# Fitting an antibody Fv to a charged and aromatic site on Streptomyces adenylate cyclase

The site on Streptomyces adenylate cyclase posed a mixed chemical problem. Its arginines called for acidic or hydrogen-bonding partners, while its aromatic rings, prolines and valines offered nonpolar surface that a binder had to cover without burying unpaired charge.

Target sequence: MVVTDGPLSRPVPVALRYEPGAEPPSVRFVLPAGSWTFPRTVLERGLRFPAHGDEVDVWPCGRVQTVVEFHSPEGTSVVQFDSSALRSFLRRTYAATPVTR

Starting antibody Fv: VH: QVQLVQSGAEVKKPGASVKVSCKASGYTDEDDTISWVRQAPGQGIEWMGWISGDEYSLNYAQKVQGRVTMTTDRSTSTAYMDLRSLRSDDTAVYYCARLLENDDDDDDDDDIRQVWGQGTTVTVSS VL: DVVMTQSPLSLPVTLGQPASISCRSSQSLLMSGRMNFLNWFQQRPGQSPRRLIYKASNRDSGVPDRFSGSGSGTDFTLKISRVEAEDVGFYYCMQTKDPPFTFGGGTKVEIK

Computed backbone of the complex, before any changes:
């Protein structure tokens, strides 16, 4: 997945992986700068309202764009995604592990 | 255009349940969320939770966690809020709303980005 | 919980004059130095709430341009540049940064 990096709109390759065996079920974002794993619910909520995970923050930048902030000791990577791409990814995970209520 | 029409007023006794409906007309997007708030008489507004149209994403306020269930029925375009084990301090007007934000990349300023239900008065008295 | 404090609680205004409502949060609403998750709502007498401003300063669709929001972090202001008769009612700020989402106590705007 190639997405924009911050306000200067530089493409960034990102791989999204679903890890259903984690507790809670989690997602993994793999960037050139590193990889981050956090609960799927953080991504779900972050599409609608700011959500705070361990070393990540996810928040909507309007209806069509979502920001994910990846924190590390070296600094913060801010990546903007098409919200529809993140929703499509989440829908695929629901077939494997449905949301509890 | 888009409207949210809620079910009528309810009078309940403590310990009962109430199910408020919120029917959408002219709206078909399963990714849309419905938010629920309430307002006790003479008081401010309190957030209760939200649910996505496909029910895969939801969040409840801690104060009502365990007593509330929010659902949707896509065949009728209706959202529901079911509040159980009612207490007198649940007396309020309950509102549903669909709230979207403008996209700064979209020049179409005519899009309707918010719709509110008319409110449903729920009175809990012994 | 994030506490939202509004002032004044009551704001009598003269038609055609400006009005200003303050909202203060107990925690910063500024996300990553970029975006404030603060909303302003209007509730006219006998009506449902209506969102006026989202993300501190963005007017919602159909909201007159006499309404503007400003501020960042913990201090926010809603301004009405020229009050009209239909502006009577209650105004609430609401934070959506940290659940549970919380509202201010409200400000009653009324014509002198």
């Amino acid at each position: 997945m190639v997405v924009t990096d911050g306000p200067l709109s530089r493409p960034v390759p990102v791989a999204l992986r679903y890890e259903p065996g984690a507790e809670p079920p989690s997602v993994r974002f793999v960037l050139p700068a590193g990889s981050w794993t956090f609960p799927r619910t953080v991504l779900e909520r972050g599409l609608r309202f700011p959500a705070h995970g361990d070393e990540v923050d996810v928040w909507p930048c309007g209806r069509v764009q979502t920001v994910v902030e990846f924190h590390s000791p070296e600094g913060t990577s801010v990546v903007q995604f098409d919200s529809s791409a993140l929703r499509s990814f989440l829908r695929r995970t629901y077939a494997a592990t449905p949301v509890t209520r | 255009q888009v409207q949210l029409v809620q079910s009528g007023a309810e009078v309940k006794k403590p310990g009962a349940s109430v199910k408020v409906s919120c029917k959408a007309s002219g709206y078909t997007d399963e990714d849309d969320t419905i938010s629920w708030v309430r307002q006790a008489p003479g008081q401010g507004i309190e957030w209760m939770g939200w649910i996505s149209g496909d029910e895969y994403s939801l969040n409840y306020a801690q104060k009502v966690q365990g007593r509330v269930t929010m659902t949707t029925d896509r065949s009728t375009s209706t959202a529901y809020m079911d509040l159980r084990s009612l207490r007198s301090d649940d007396t309020a007007v309950y509102y549903c709303a669909r709230l979207l934000e403008n996209d700064d990349d979209d020049d179409d300023d005519d899009d309707i980005r918010q719709v509110w239900g008319q409110g449903t008065t729920v009175t809990v008295s012994s | 919980d994030v506490v939202m404090t509004q002032s004044p609680l009551s704001l009598p205004v003269t038609l055609g004059q400006p009005a200003s409502i303050s909202c203060r949060s107990s925690q910063s609403l500024l996300m990553s130095g970029r975006m404030n998750f603060l909303n302003w709502f209007q509730q006219r007498p006998g009506q449902s709430p209506r969102r006026l401003i989202y993300k501190a300063s963005n007017r919602d669709s159909g909201v007159p341009d006499r309404f503007s929001g400003s501020g960042s972090g913990t201090d926010f202001t809603l301004k009405i540049s020229r009050v009209e008769a239909e502006d009577v009612g209650f105004y609430y700020c609401m934070q959506t940064k940290d659940p549970p989402f919380t509202f201010g106590g409200g400000t009653k705007v009324e014509i002198k």

All structures and binding outcomes described here came from computation, and none from experiment. Numbering ran sequentially along each chain. Antibody residues were labelled HC (heavy chain) or LC (light chain), and unlabelled residues belonged to the target. Each variant was built from and compared with the parent, the best design up to that point.

## 1. LC S32K and D98Q

The variant carrying LC S32K and D98Q came out far behind in the prediction. In the parent, LC Ser32 hydrogen-bonded to Glu69 and LC Asp98 to His52. Longer side chains may have fitted these polar contacts poorly, but the variant could not be placed reliably, and neither substitution could be blamed alone.

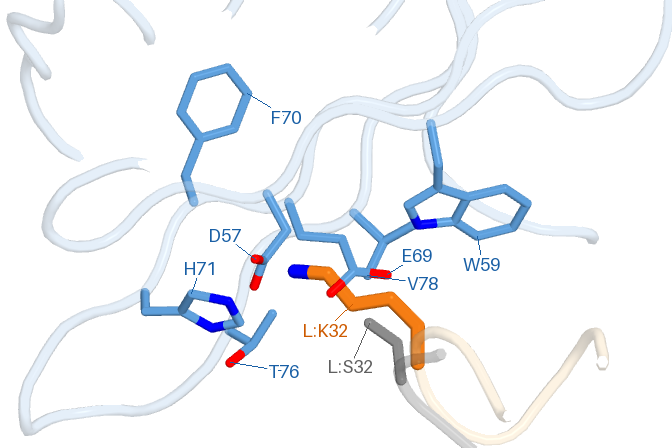
LC S32K on the parent's pose, with the old side chain gray, the new one orange and target residues, including Trp59, Glu69 and Val78, blue. The close-ups each come from a single predicted structure, whose polar contacts are dashed; the discussion ignores those that don't recur across predictions.

## 2. HC D29W, N59Y and L100K

Together, HC D29W, N59Y and L100K came out behind. HC Tyr59 packed against Arg45, which the asparagine had only grazed, but Arg63 lost its salt bridge with HC Asp29 and its packing with HC Leu100. Neither replacement there held a lasting contact, and these losses probably outweighed the gains elsewhere.

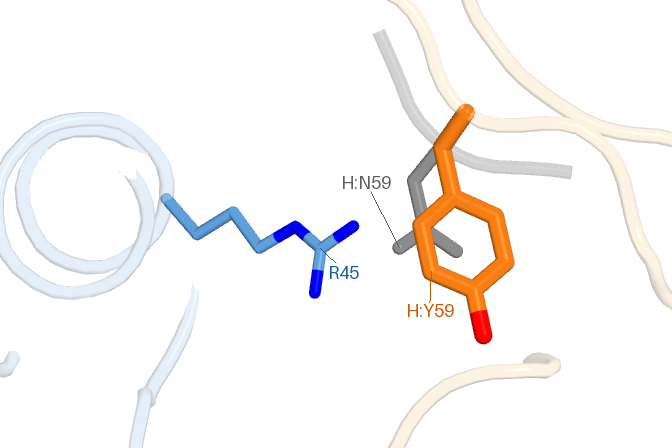
HC N59Y beside target Arg45.

## 3. LC K55I

LC K55I put the design behind its parent. Isoleucine could not reproduce the lysine's hydrogen bond to the Pro60 backbone. The binder shifted, gaining polar contacts with Arg48 and Arg63 but losing the packing of HC Asp103 against Val64, so the missing bond was not necessarily the whole cause.

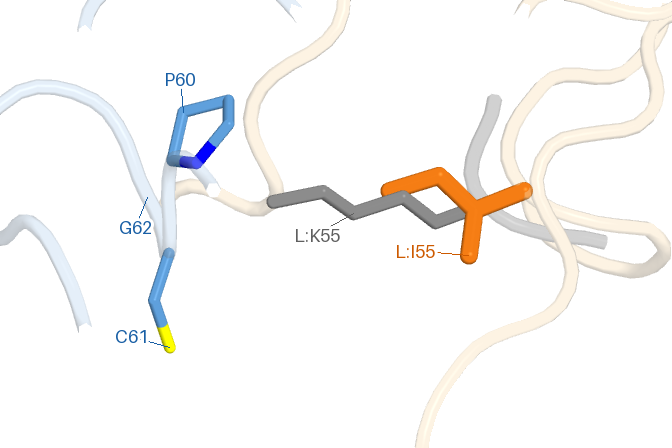
LC K55I near target Pro60, Cys61 and Gly62.

## 4. HC D31T and LC T96N

With HC D31T and LC T96N, the variant came out far behind and yielded no dependable pose. HC Asp31 had formed salt bridges with Arg87 and Arg91, which neutral threonine could not supply. LC Thr96 had rested against Phe49, a plausibly poor neighbor for the more polar asparagine. Either change could have contributed.

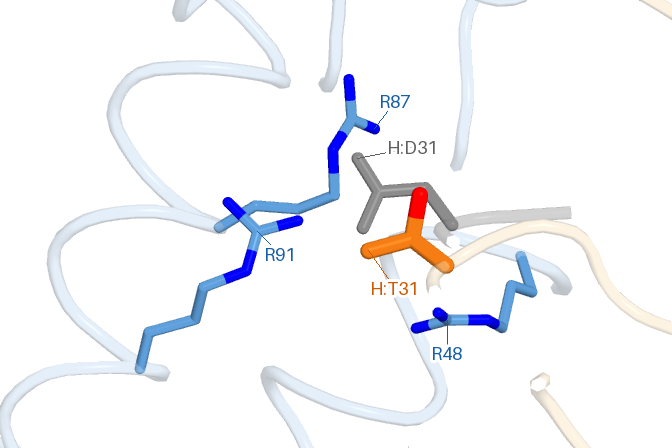
HC D31T on the parent's pose, with target Arg48, Arg87 and Arg91.

## 5. HC Y56L

The single substitution HC Y56L came out behind in the prediction. Leucine lay against Tyr94 and Val99 as tyrosine had, while HC Thr33 gained a hydrogen bond to Arg48 and HC Asp103 lost contact with Val64. These changes did not clearly explain the result.

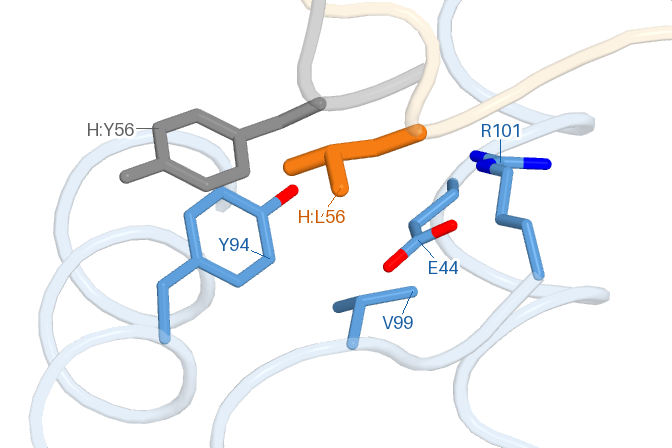
HC Y56L with target Glu44, Tyr94, Val99 and Arg101.

## 6. LC F101I

LC F101I also finished behind the parent. The phenylalanine in CDR-L3 had packed against Phe49, whereas isoleucine kept no regular contact, suggesting that the ring's reach mattered. LC Pro99 picked up contact with Phe49, but the salt bridge between HC Asp31 and Arg87 disappeared.

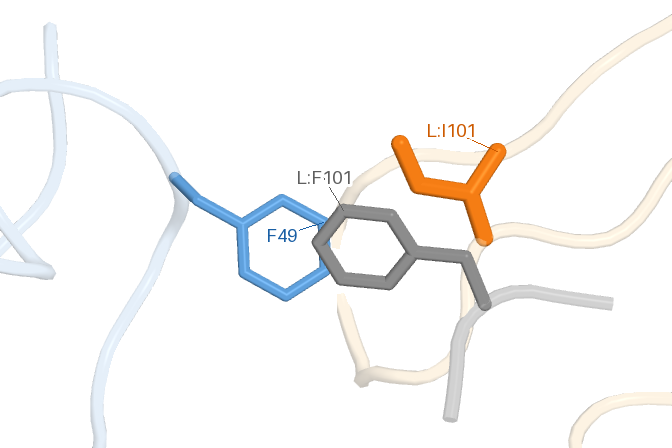
LC F101I beside target Phe49.

## 7. HC D31A, Y56W and N59M

The prediction placed the combination of HC D31A, Y56W and N59M behind the parent. Alanine removed the charge that had paired with Arg87 and Arg91, tryptophan added bulk at the position facing Tyr94, and methionine replaced a marginal neighbor of Arg45. Lost charge pairing was a plausible cause, although no trustworthy pose was available to support it.

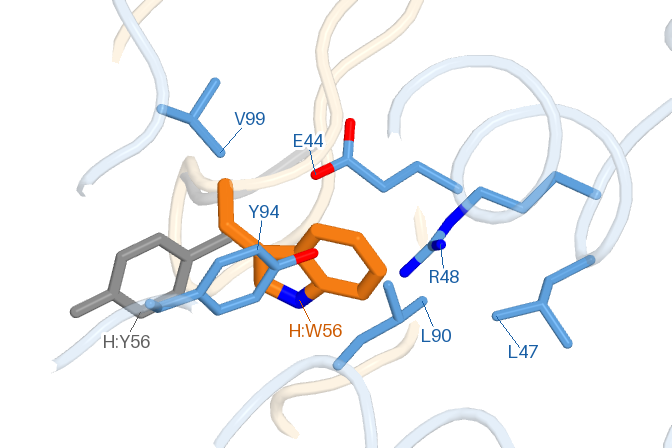
HC Y56W on the parent's pose, near target Glu44, Tyr94 and Val99.

## 8. HC L58T

HC L58T came out ahead in the prediction and was carried forward. The leucine in CDR-H2 had only brushed Arg45 and Arg101, whereas HC Thr58 hydrogen-bonded to Arg45 through its backbone. Because the bond involved the main chain, the smaller residue probably helped indirectly, by letting the loop settle against the target helix.

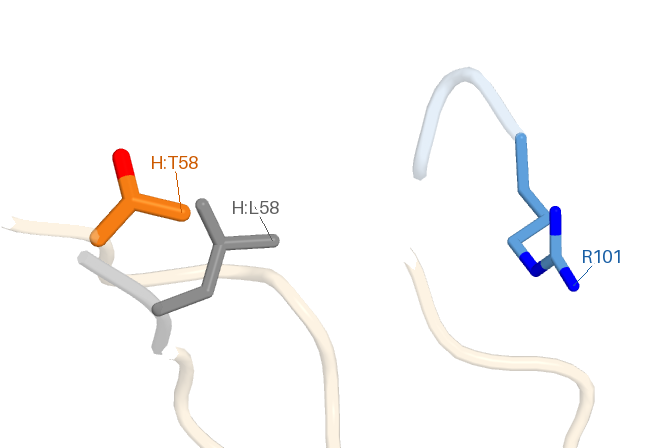
HC L58T near target Arg101.

## 9. HC R113K, LC M31P and LC S32A

Combining HC R113K with LC M31P and S32A left the variant far behind the new parent, with its placement uncertain. Lysine preserved the positive charge that had sat close to Arg63. Proline replaced a flexible side chain lying against His52 and Trp59 and may have distorted CDR-L1, while alanine lacked the serine hydroxyl suited to bonding with Glu69.

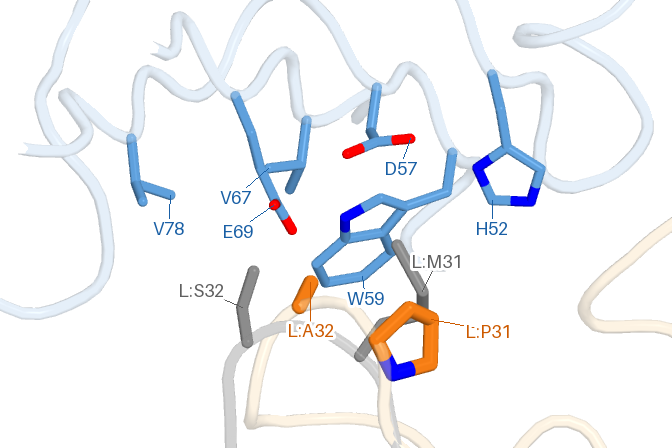
LC M31P and S32A on the parent's pose, with target His52, Trp59 and Glu69.

## 10. HC T33Y, LC M31F and LC M35F

The aromatic substitutions HC T33Y, LC M31F and LC M35F together came out far behind. HC Thr33 had contacted Arg48, and both light-chain methionines had packed against Trp59. Rigid rings may have crowded spaces that accommodated small or flexible side chains, though the model gave no reliable arrangement to inspect.

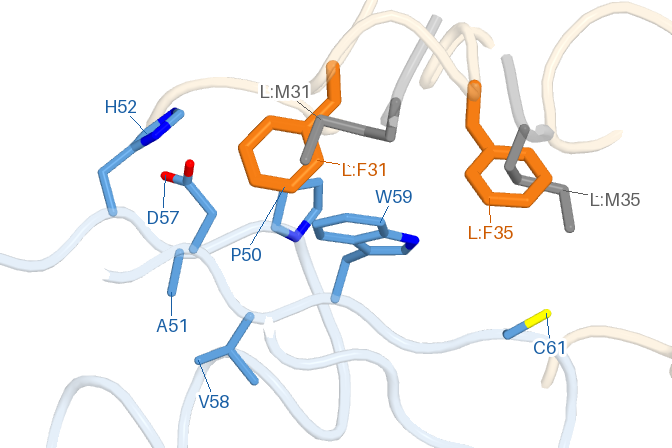
LC M31F and M35F near target Pro50, His52, Trp59 and Cys61.

## 11. HC L99F

HC L99F came out behind in the prediction. Neither residue at this CDR-H3 position consistently touched the target, yet HC Asp103 lost its hydrogen bond to the Arg63 backbone. The effect was presumably indirect, with the larger ring altering the loop's shape.

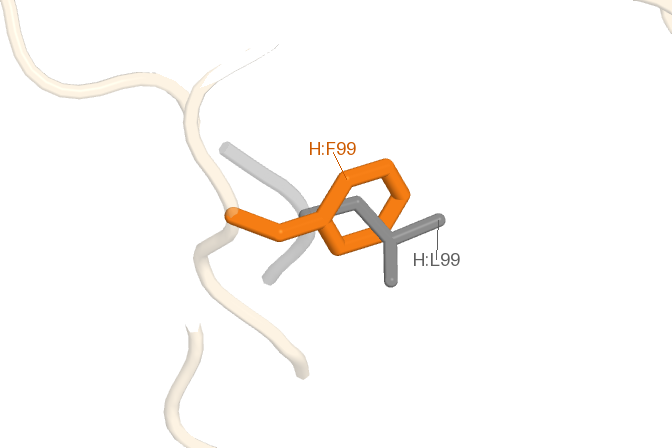
HC L99F, with no target residue close enough to be drawn.

## 12. HC S57A and LC F37W

Pairing HC S57A with LC F37W brought the variant out ahead, and it became the parent. HC Ala57 packed against Glu44 and Arg45, which serine had scarcely reached. LC Trp37 retained the contacts with Pro50, Trp59 and Pro60, perhaps covering them more fully with its larger ring. HC Asp54 gained a salt bridge to Arg48, although hydrogen bonds to the Pro60 and Arg63 backbones were lost. The contributions of the two substitutions could not be separated.

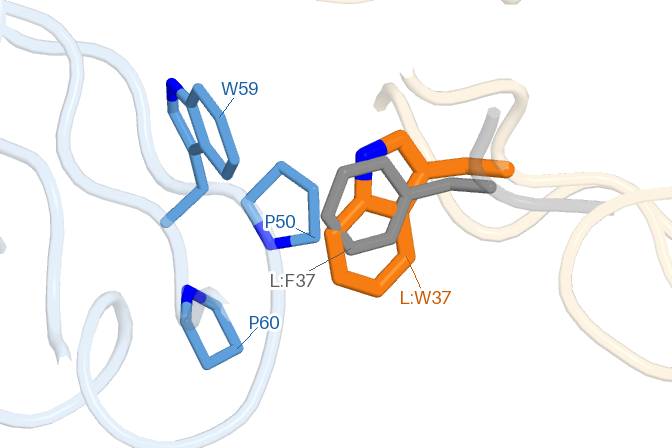
LC F37W with target Pro50, Trp59 and Pro60.

## 13. HC Y56I

HC Y56I came out about level with the parent and was not retained. Isoleucine maintained the packing against Glu44 and Tyr94, so an aromatic ring appeared dispensable here. Leucine had fared worse in a different parent, a contrast that the contacts did not resolve.

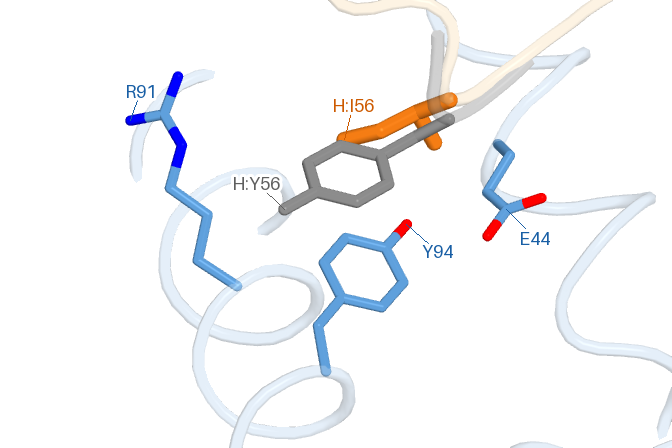
HC Y56I with target Glu44, Arg91 and Tyr94.

## 14. HC E101D

The prediction was essentially unchanged by HC E101D, and the parent stood. Both acids only skimmed Arg63, which probably explained why shortening the side chain mattered little, even though HC Tyr56 lost contact with Glu44.

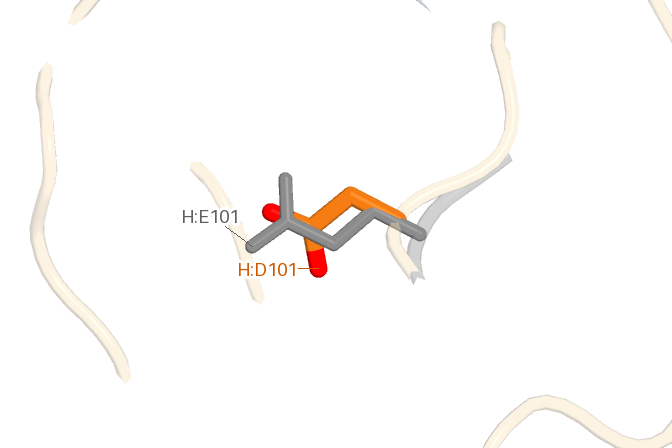
HC E101D, with no target residue within drawing distance.

## 15. HC T33H, HC A57V and LC W37Y

The variant with HC T33H, HC A57V and LC W37Y came out far behind and could not be positioned with confidence. Histidine added bulk near Arg48 and Phe49, valine enlarged a residue already against Glu44 and Arg45, and tyrosine offered Pro50, Trp59 and Pro60 a smaller ring with a hydroxyl. Crowding and poorer coverage were both possible causes.

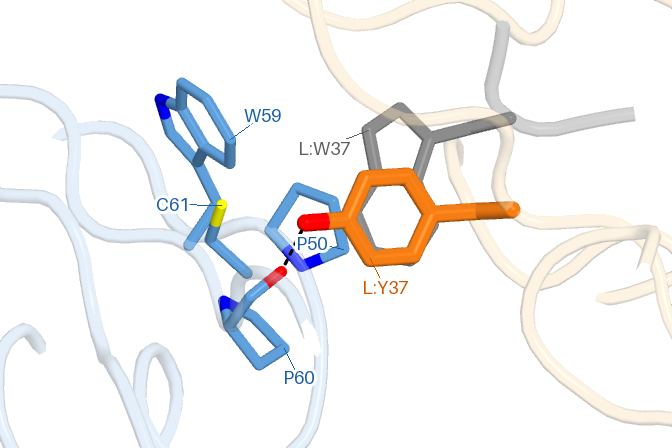
LC W37Y near target Pro50, Trp59, Pro60 and Cys61.

## 16. LC G33L, M35T and T96L

LC G33L, M35T and T96L came out ahead in the prediction, and all three were kept. Where glycine had made no lasting contact, LC Leu33 lay against Trp59, Val78 and Gln80. LC Thr35 kept contact with Trp59 but not Cys61, and LC Leu96 presented a more hydrophobic side chain to Phe49. HC Asp31 also gained a salt bridge to Arg48, and CDR-H3 engaged Gly62 and the Arg63 backbone. Broader nonpolar coverage was a likely benefit, although no substitution was tested alone.

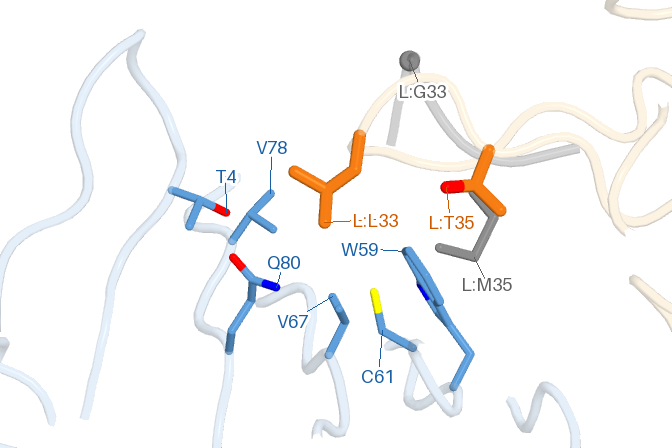
LC G33L and M35T, with the parent laid onto the variant's pose, near target Trp59, Val78 and Gln80.

## 17. HC Y56L, HC T58R and LC W37N

With HC Y56L, HC T58R and LC W37N, the design came out behind. HC Leu56 still contacted Glu44 and Tyr94, and HC Arg58 preserved the backbone bond to Arg45. LC Asn37, however, only grazed Pro50, where tryptophan had covered Pro50, Trp59 and Pro60. That loss was the most plausible cause, though it was not isolated.

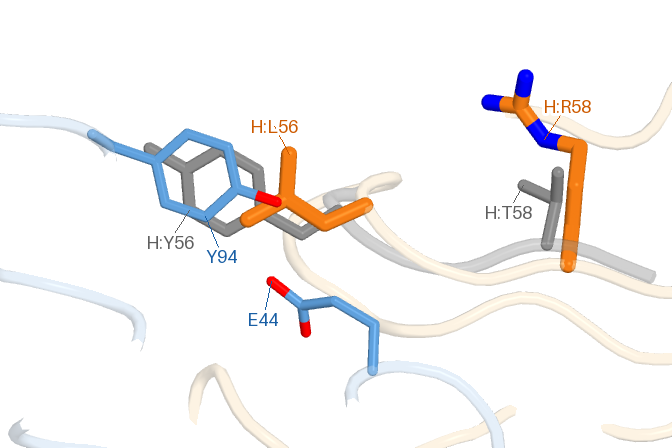
HC Y56L and T58R with target Glu44 and Tyr94.

## The resulting design

Variant 16 was the best overall and came out far ahead of the starting Fv in the prediction. It carried HC S57A and L58T, together with LC G33L, M35T, F37W and T96L.

Final sequence: VH: QVQLVQSGAEVKKPGASVKVSCKASGYTDEDDTISWVRQAPGQGIEWMGWISGDEYATNYAQKVQGRVTMTTDRSTSTAYMDLRSLRSDDTAVYYCARLLENDDDDDDDDDIRQVWGQGTTVTVSS VL: DVVMTQSPLSLPVTLGQPASISCRSSQSLLMSLRTNWLNWFQQRPGQSPRRLIYKASNRDSGVPDRFSGSGSGTDFTLKISRVEAEDVGFYYCMQLKDPPFTFGGGTKVEIK

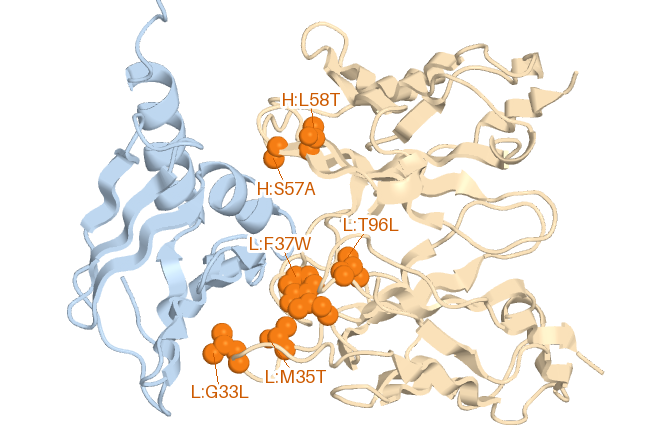
The whole final complex, with the target pale blue, the binder pale orange and side chains that differ from the start as orange spheres.

## What the predictions favored

The predictions favored acidic heavy-chain residues facing the target's arginines. HC Glu30, HC Asp31 and HC Asp54 together engaged Arg48, Arg87 and Arg91, while HC Asp103 and HC Asp111 met Arg63. Beside Glu44 and Arg45, the preferred design combined a small HC Ala57 with a backbone hydrogen bond from HC Thr58. Tyrosine and isoleucine served about equally at HC position 56.

On the nonpolar surface, the predictions favored broad hydrophobic coverage. HC Trp50, LC Leu96 and LC Phe101 surrounded Phe49, while flexible LC Met31, aliphatic LC Leu33 and aromatic LC Trp37 gathered around Trp59. Short polar residues bordered this patch, with LC Ser32 bonding to Glu69 and LC Asp98 to His52.

The single changes to avoid were loss of the ring at LC position 101, isoleucine at LC position 55, leucine at HC position 56 and phenylalanine at HC position 99. Less certainly, because they came only in combinations, the predictions also disfavored neutralizing HC Asp31, enlarging HC Thr33, and replacing LC Met31 or LC Ser32.